# A minibinder for a Synechococcus DUF1257 protein

The binder covers a helix, the strand that follows it and some neighbouring loops on a DUF1257 domain-containing protein from unclassified Synechococcus. In the starting design, an 89-residue minibinder, the second strand pairs with the target's strand, while the first helix lies against the target's helix. All structures and binding outcomes here are computed, not measured.

Target sequence: MSHLSILPTALDDPERLQVVLQEQGYKVTRRTILFTLGSGHIPVEVLASKGSIRFGWRQLPGQQCLDLVTDLGHDAAHPFYQQLLSQIIRRYALHQAMTSIPGLQDQGYTVEAPQDFAVSR

Starting binder: MYVKLIFNFDGVEVPIIISPKDEKKDFTLDILIKLFEIARKFSKKYKASATLSEYDRKNGKLEVRVEIDKDGKTVTITINGKTIKYELN

Here is the predicted structure of the unmutated complex.
């Protein structure tokens, strides 16, 4: 049984998304196909896998933001998957903040993110 | 002085600490405005509330606190215990 789910996201940088996913322990493949058990084969810019979990992100022509694509044997709204996705989003936002501030490092400031937030799941 | 920027994602706080490398260097108004705009942009994009707090490095006293709601429109500024609320576009 296969349930294809496609949801818009605010994520627009596949490179940042890859770094964040790898930090979370996902195997990341770029520009590949998310295969479903049904008839759908979805081209994705980013495919993340970890155990039985697979998350894809697709960018349609002319679209700046990525769509989240999943082939869940479970409901995509299941709290377990929502917690994993929420963690990915928070880490993406942190990475973007840390890289948006580097002009401050060049101007003589340090920018630190305490590691204890990194284990909050 | 150092600045603590906290994003709150539905109760999960993500802190970032920004401080000058040189003890004698302070934050300019231009830098504080840039940090505020970054915090506001992120609140809108990620639907997360943000707090930007400026502390005295020597005694840890909170000098200024700026709170941004998760739509990036309601900003609350607290200086010396006095609070002012703004609605932005």
């Amino acid at each position: 049984m296969s349930h294809l789910s496609i949801l818009p996201t605010a994520l627009d940088d596949p490179e940042r998304l890859q770094v964040v996913l790898q930090e979370q322990g996902y195997k990341v493949t770029r520009r590949t196909i998310l295969f479903t058990l049904g008839s759908g084969h979805i081209p994705v810019e980013v495919l993340a896998s970890k155990g039985s979990i697979r998350f894809g992100w697709r960018q349609l022509p002319g679209q700046q933001c990525l769509d989240l694509v999943t082939d869940l044997g479970h409901d995509a709204a299941h709290p377990f998957y929502q917690q994993l996705l929420s963690q990915i989003i928070r880490r993406y936002a942190l990475h973007q903040a840390m890289t948006s501030i580097p002009g401050l490092q060049d101007q003589g400031y340090t920018v630190e993110a305490p590691q204890d937030f990194a284990v909050s799941r | 002085m150092y600045v603590k920027l906290i994003f709150n994602f539905d109760g999960v706080e993500v802190p970032i600490i920004i401080s000058p490398k040189d003890e004698k260097k302070d934050f300019t108004l231009d830098i504080l405005i840039k940090l505020f705009e970054i915090a506001r942009k992120f609140s809108k994009k990620y639907k997360a509330s943000a707090t930007l707090s400026e502390y005295d490095r020597k005694n840890g006293k909170l000098e200024v606190r700026v709170e941004i709601d998760k739509d990036g429109k309601t900003v609350t500024i607290t200086i010396n215990g006095k609070t002012i609320k703004y609605e932005l576009n």

Each variant is built on the best design so far, the template, and compared with it. In what follows, residues numbered 89 or higher are the target's, and the rest are the binder's unless stated otherwise.

1. Phe42→Ile changes a helix residue that rests on target Gln96 and Ala97. With it in place, predicted binding is stronger than for the starting design, and this variant becomes the template. Ile42 keeps both partners, while Phe7, Leu35 and Ile38 now reach target Ala97, Ile101 and Ser100, respectively. The smaller side chain probably lets the helices settle together.

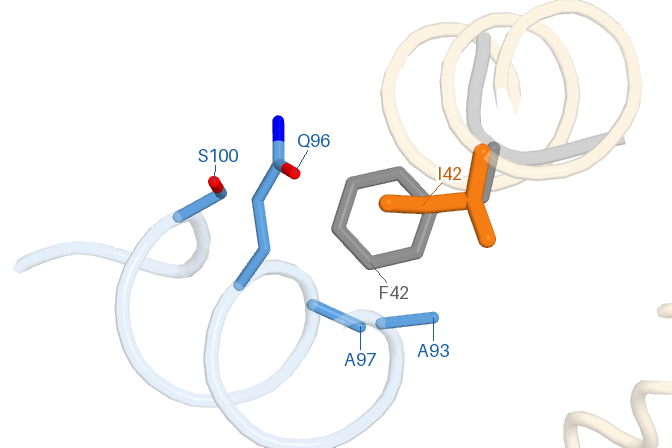
Phe42→Ile, with the old side chain gray, the new one orange, and target Ala93, Gln96, Ala97 and Ser100 blue. Throughout, dashed lines are the polar contacts of just the one model drawn; only those that persist from model to model count as bonds in the text.

2. Tyr46→Phe comes with Thr51→Val. Tyr46 lies against target Tyr92 and Ala93 and hydrogen-bonds to Gln96; Thr51, in the third strand, has no lasting contact. The pair improves modelled binding and is carried forward. Phe46 gives up the hydrogen bond but adds target Ile89, suggesting that this patch suits a plain hydrophobic ring. Val51 stays off the interface, though it may contribute through the fold.

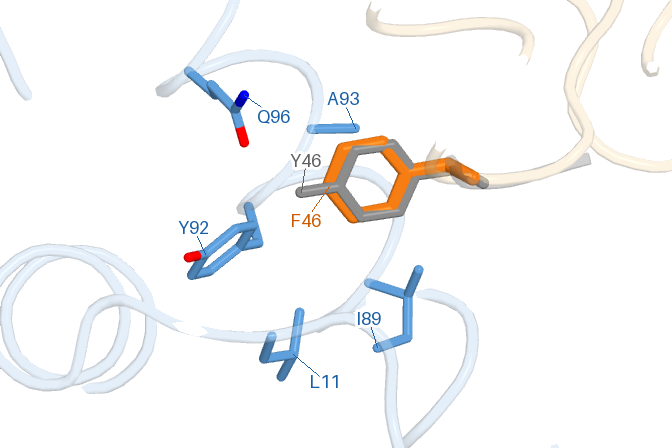
Tyr46→Phe beside target Leu11, Ile89, Tyr92, Ala93 and Gln96.

3. Phe46→Met replaces that ring on target Ile89, Tyr92 and Ala93. In silico it should lower affinity, so Phe46 stays. Methionine touches Ala93 and Gln96 but leaves Ile89 and Tyr92, and binder Phe9 shifts off target Arg90. A flexible chain seems to cover this patch less well than a flat ring.

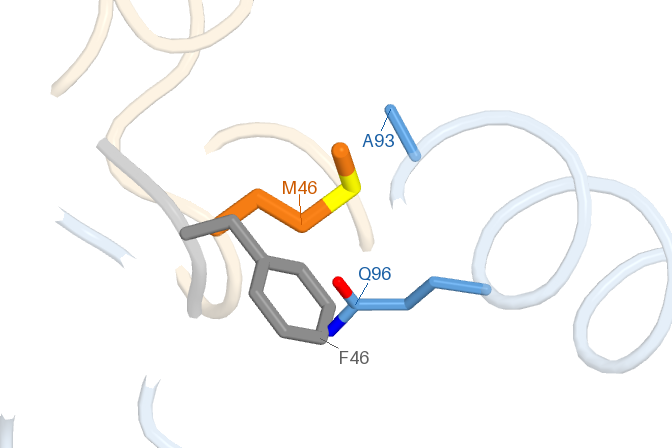
Phe46→Met near target Ala93 and Gln96, with the old binder laid onto the new pose.

4. Val14→Glu and Ser19→Thr both sit in the second strand, where Val14 touches target Leu94 and Phe117 and Ser19 pairs with the backbone of Thr110. The model suggests that they enhance binding, and both join the template. Glu14 still meets Leu94 and forms salt bridges with target Arg90 and Arg91, while Thr19 preserves the pairing. Charge complementarity is the likely gain, although threonine's preference for strands may also help.

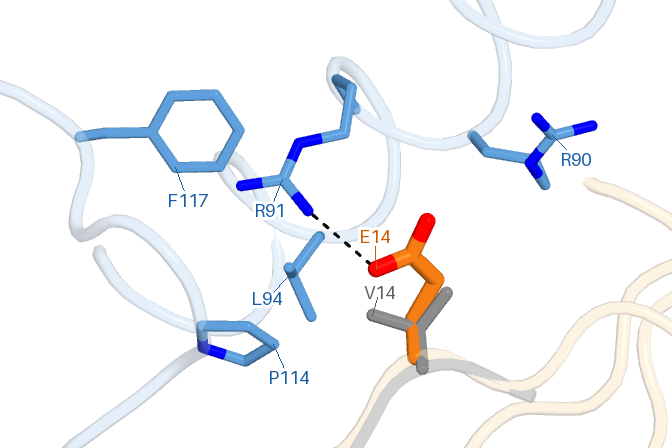
Val14→Glu among target Arg90, Arg91, Leu94 and Phe117.

5. Ile42→Leu puts an isomer against target Gln96 and Ala97. It is predicted to be detrimental, and Ile42 is retained. Leucine has the same partners, but binder Ile38 loses Ala97. Since isoleucine also outperforms phenylalanine, its compact, β-branched shape may fit best between the helices.

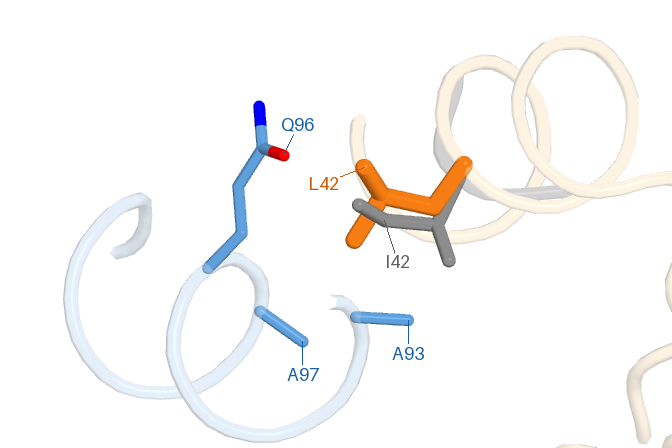
Ile42→Leu facing target Ala93, Gln96 and Ala97.

6. Pro20→Thr alters the end of the second strand, where proline leans on target Tyr109. Predicted binding is about the same, and the template stands. Thr20 still meets Tyr109. Lys21 gains a hydrogen bond to the backbone of target Gln105 as Lys25 lets go of Gln107, Gly108 and Tyr109, so the changes may cancel.

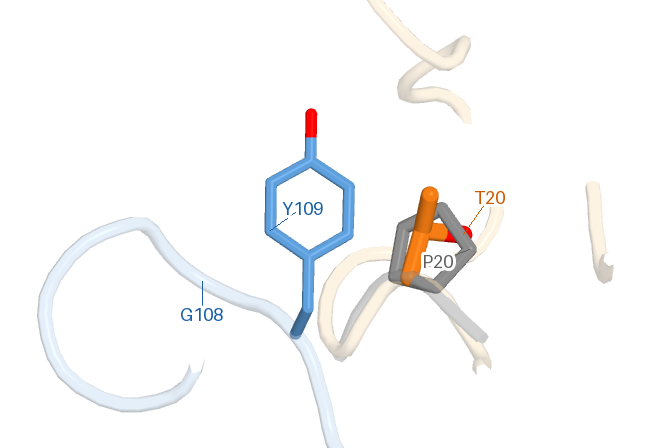
Pro20→Thr next to target Gly108 and Tyr109.

7. Phe9→Asp, Lys25→Thr and Ile31→Trp arrive together. Phe9, in the first strand, covers target Arg90 and Ala93; loop residue Lys25 hydrogen-bonds to the Gln107 backbone and touches Gly108 and Tyr109; helical Ile31 meets Leu104 and Tyr109. The combination severely impairs modelled binding and is dropped. Asp9 and Thr25 both disengage, whereas Trp31 keeps its predecessor's partners. Losing hydrophobic cover and a loop anchor could explain the result, but no single mutation can be blamed.

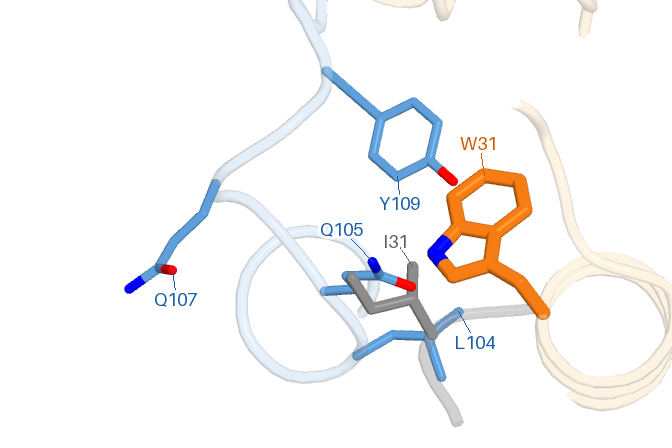
Ile31→Trp with target Leu104, Gln105, Gln107 and Tyr109.

8. Glu14→Asp, Ile16→Val and Lys41→Tyr change the strand residue bridging target Arg90 and Arg91, its neighbour on Leu94 and Met98, and a helix residue that grazes Gln96. By calculation, affinity should fall sharply, and none is kept. Asp14 loses the Arg91 salt bridge, Val16 loses Leu94, and Tyr41 remains marginal. Both strand side chains are a carbon shorter and probably lack the necessary reach.

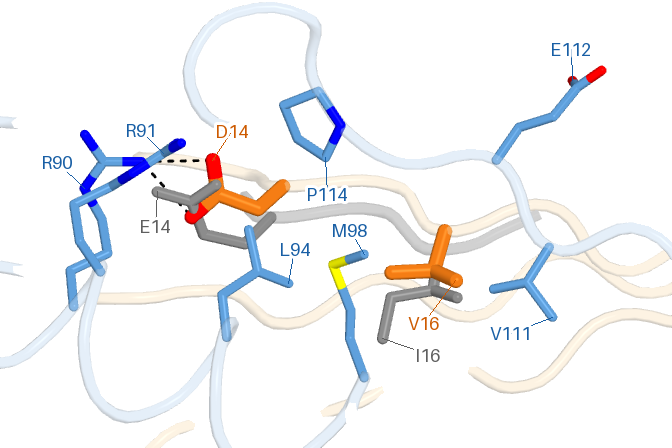
Glu14→Asp and Ile16→Val opposite target Arg90, Arg91, Leu94 and Met98.

9. Phe7→Leu and Ile31→Val affect a first-strand contact with target Ala97 and the helix contact with Leu104 and Tyr109. According to the model they likely diminish binding, so the template is unchanged. Leu7 touches Leu94 instead of Ala97, and Val31 keeps the same partners. The smaller side chains may fill the interface less completely.

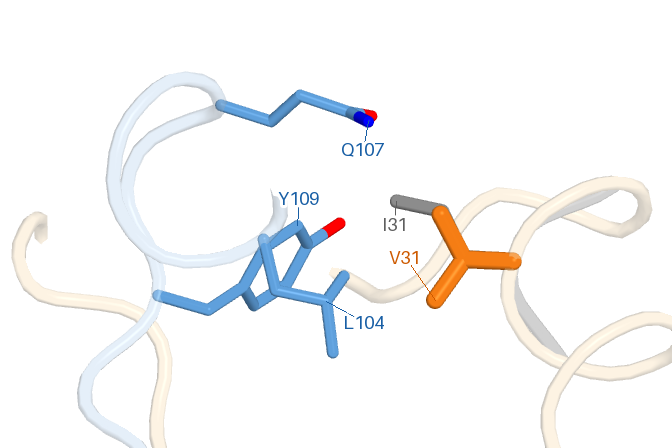
Ile31→Val with target Leu104, Gln107 and Tyr109.

10. Gly60→Asn falls in a loop with no stable target contact. It is predicted to be neutral and is not adopted. Asn60 finds no partner either, which presumably explains the indifference.

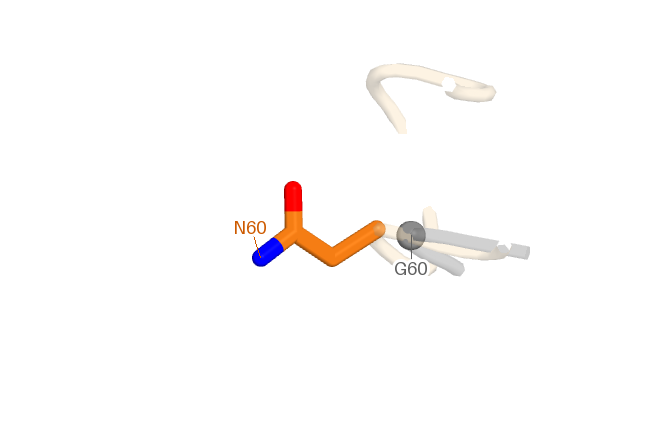
Gly60→Asn, with no target residue close enough to draw.

11. Lys21→Tyr changes a loop residue that shares a backbone hydrogen bond with target Gly108 and lies across Gly108, Tyr109 and Thr110. Computed binding roughly matches the template's, and Lys21 stays. Tyr21 loses Tyr109 but keeps the hydrogen bond, so the main chain may matter most here.

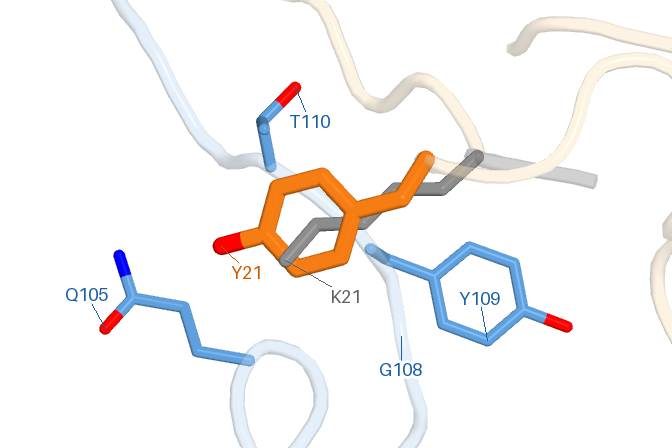
Lys21→Tyr near target Gln105, Gly108, Tyr109 and Thr110.

12. Asp22→Arg and Leu35→Met involve a loop residue without a regular target partner and a helix residue on target Ile101 and Leu104. Together they hardly move predicted binding and are set aside. Arg22 remains free, and Met35 only brushes Ile101. A new hydrogen bond from Lys21 to the target Gln105 backbone may offset the looser packing.

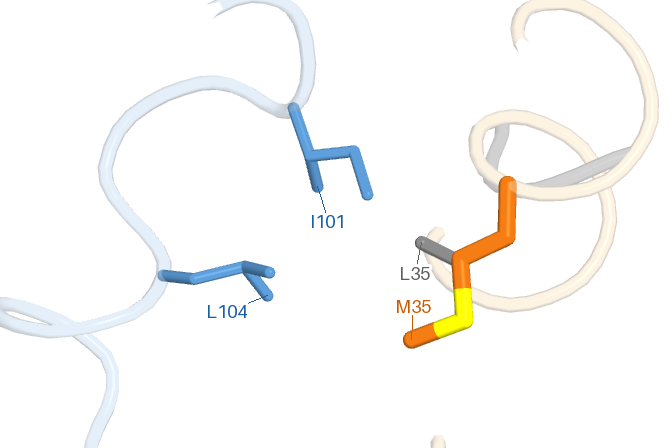
Leu35→Met beside target Ile101 and Leu104.

13. Ile17→Met accompanies Phe27→Lys. Ile17 pairs with the backbone of target Glu112, and loop residue Phe27 sits against Tyr109. In silico the variant should lose affinity, and it is not retained. Met17 preserves the pairing, but Lys27 scarcely reaches Tyr109, and the Asp26 backbone loses its hydrogen bond to that tyrosine. A looser grip on Tyr109 is the plausible cause, though the mutations are not tested separately.

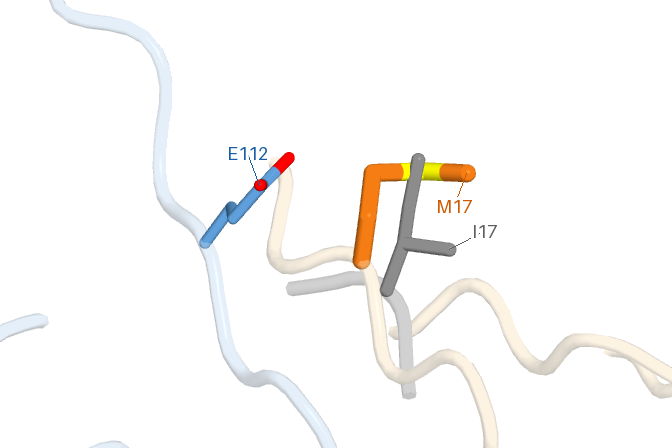
Ile17→Met alongside target Glu112.

14. Asp22→Ile returns to the loop aspartate that has no persistent target contact. The model indicates much weaker binding, and Asp22 stays. The complex cannot be placed reliably, so contacts offer no explanation. Arginine is tolerated here in variant 12, which hints that the loop objects to a hydrophobic, β-branched residue more than to losing its negative charge.

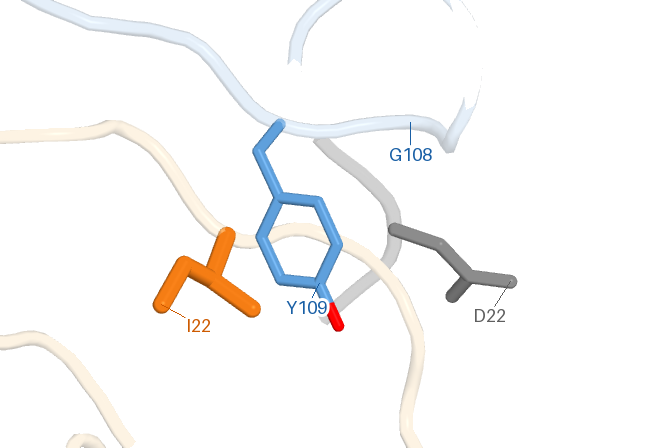
Asp22→Ile near target Gly108 and Tyr109, with the variant laid onto the earlier design's pose.

15. Val12→Ile, Pro15→Val and Tyr55→Arg all lie in the binder's strands. Val12 touches target Arg90, Pro15 touches Pro114, and Tyr55 has no consistent partner. The set is predicted to be beneficial and becomes the template. Ile12 stays on Arg90, Val15 skims Leu94, Glu112 to Pro114 and Phe117, and Arg55 just reaches Ser120 and Arg121. These light contacts explain little, although replacing proline may make the strand more regular.

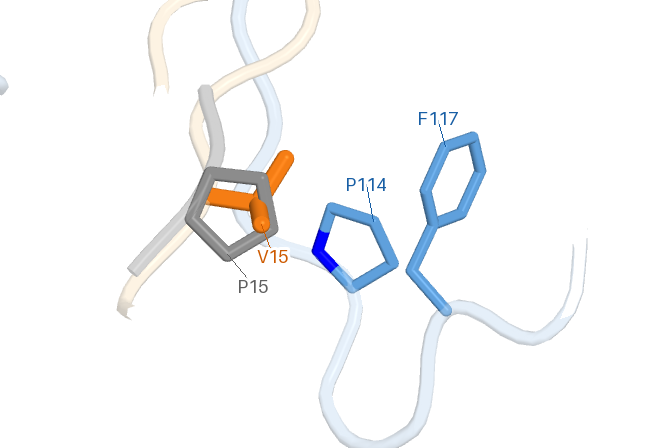
Pro15→Val with target Pro114 and Phe117.

16. Ile17→Val changes a residue that pairs with target Glu112 and now also rests on Pro114. With valine in place, expected binding is about the same, and Ile17 remains. The Pro114 contact goes while the backbone hydrogen bond survives, suggesting that pairing is this position's main job.

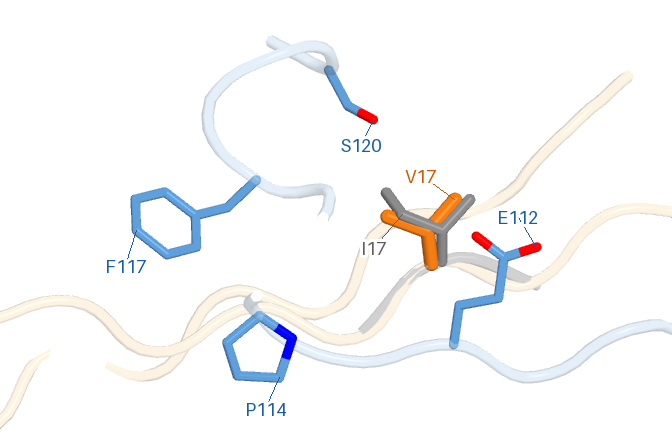
Ile17→Val near target Glu112, Pro114, Phe117 and Ser120.

17. Lys4→Leu, Glu13→Tyr and Lys34→Phe replace charged residues. In the strands, Lys4 grazes target Val119 and Ser120, and Glu13 forms a salt bridge with Arg121; helical Lys34 has no settled contact. The combination impairs predicted binding and is dropped. Leu4 and Tyr13 hold nothing on the target, while Phe34 gains Ile101. That packing probably fails to repay the lost salt bridge.

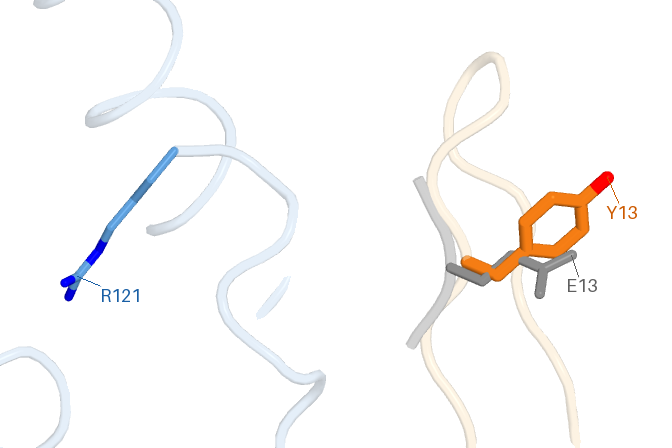
Glu13→Tyr beside target Arg121.

The best design overall is variant 15, which has a confidently modelled interface and is predicted to bind far better than the start. It carries Val12→Ile, Val14→Glu, Pro15→Val, Ser19→Thr, Phe42→Ile, Tyr46→Phe, Thr51→Val and Tyr55→Arg.

Final binder: MYVKLIFNFDGIEEVIIITPKDEKKDFTLDILIKLFEIARKISKKFKASAVLSERDRKNGKLEVRVEIDKDGKTVTITINGKTIKYELN

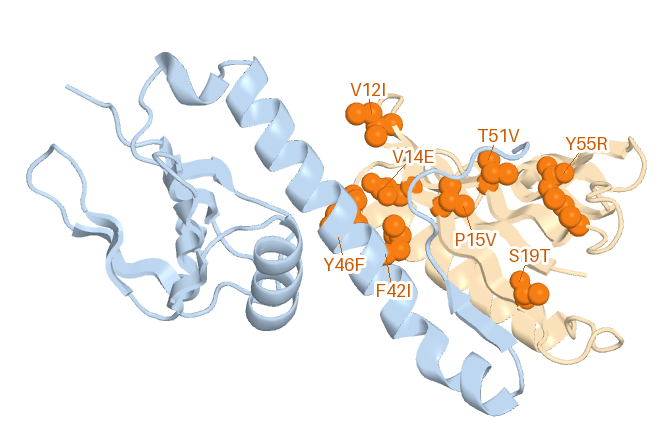
The final complex, with the target pale blue, the binder pale orange and side chains that differ from the start as orange spheres.

The predictions favor a binder whose backbone at positions 17, 19 and 21 pairs with target Glu112, Thr110 and Gly108, with some freedom in those side chains. Along the target helix they favor closely fitted hydrophobic residues: Ile42 on Gln96 and Ala97, Phe46 on Ile89, Tyr92 and Ala93, and, judging from combined mutations, Phe7, Phe9 and Ile16. With the same caveat, they favor glutamates at 14 and 13, facing target Arg90, Arg91 and Arg121, and Lys25, Phe27 and Ile31 around target Tyr109. The changes to avoid, on these predictions, are shortening the side chains that reach the target helix, making aromatic contacts charged, using leucine or phenylalanine at 42 or methionine at 46, and putting isoleucine in the loop at 22.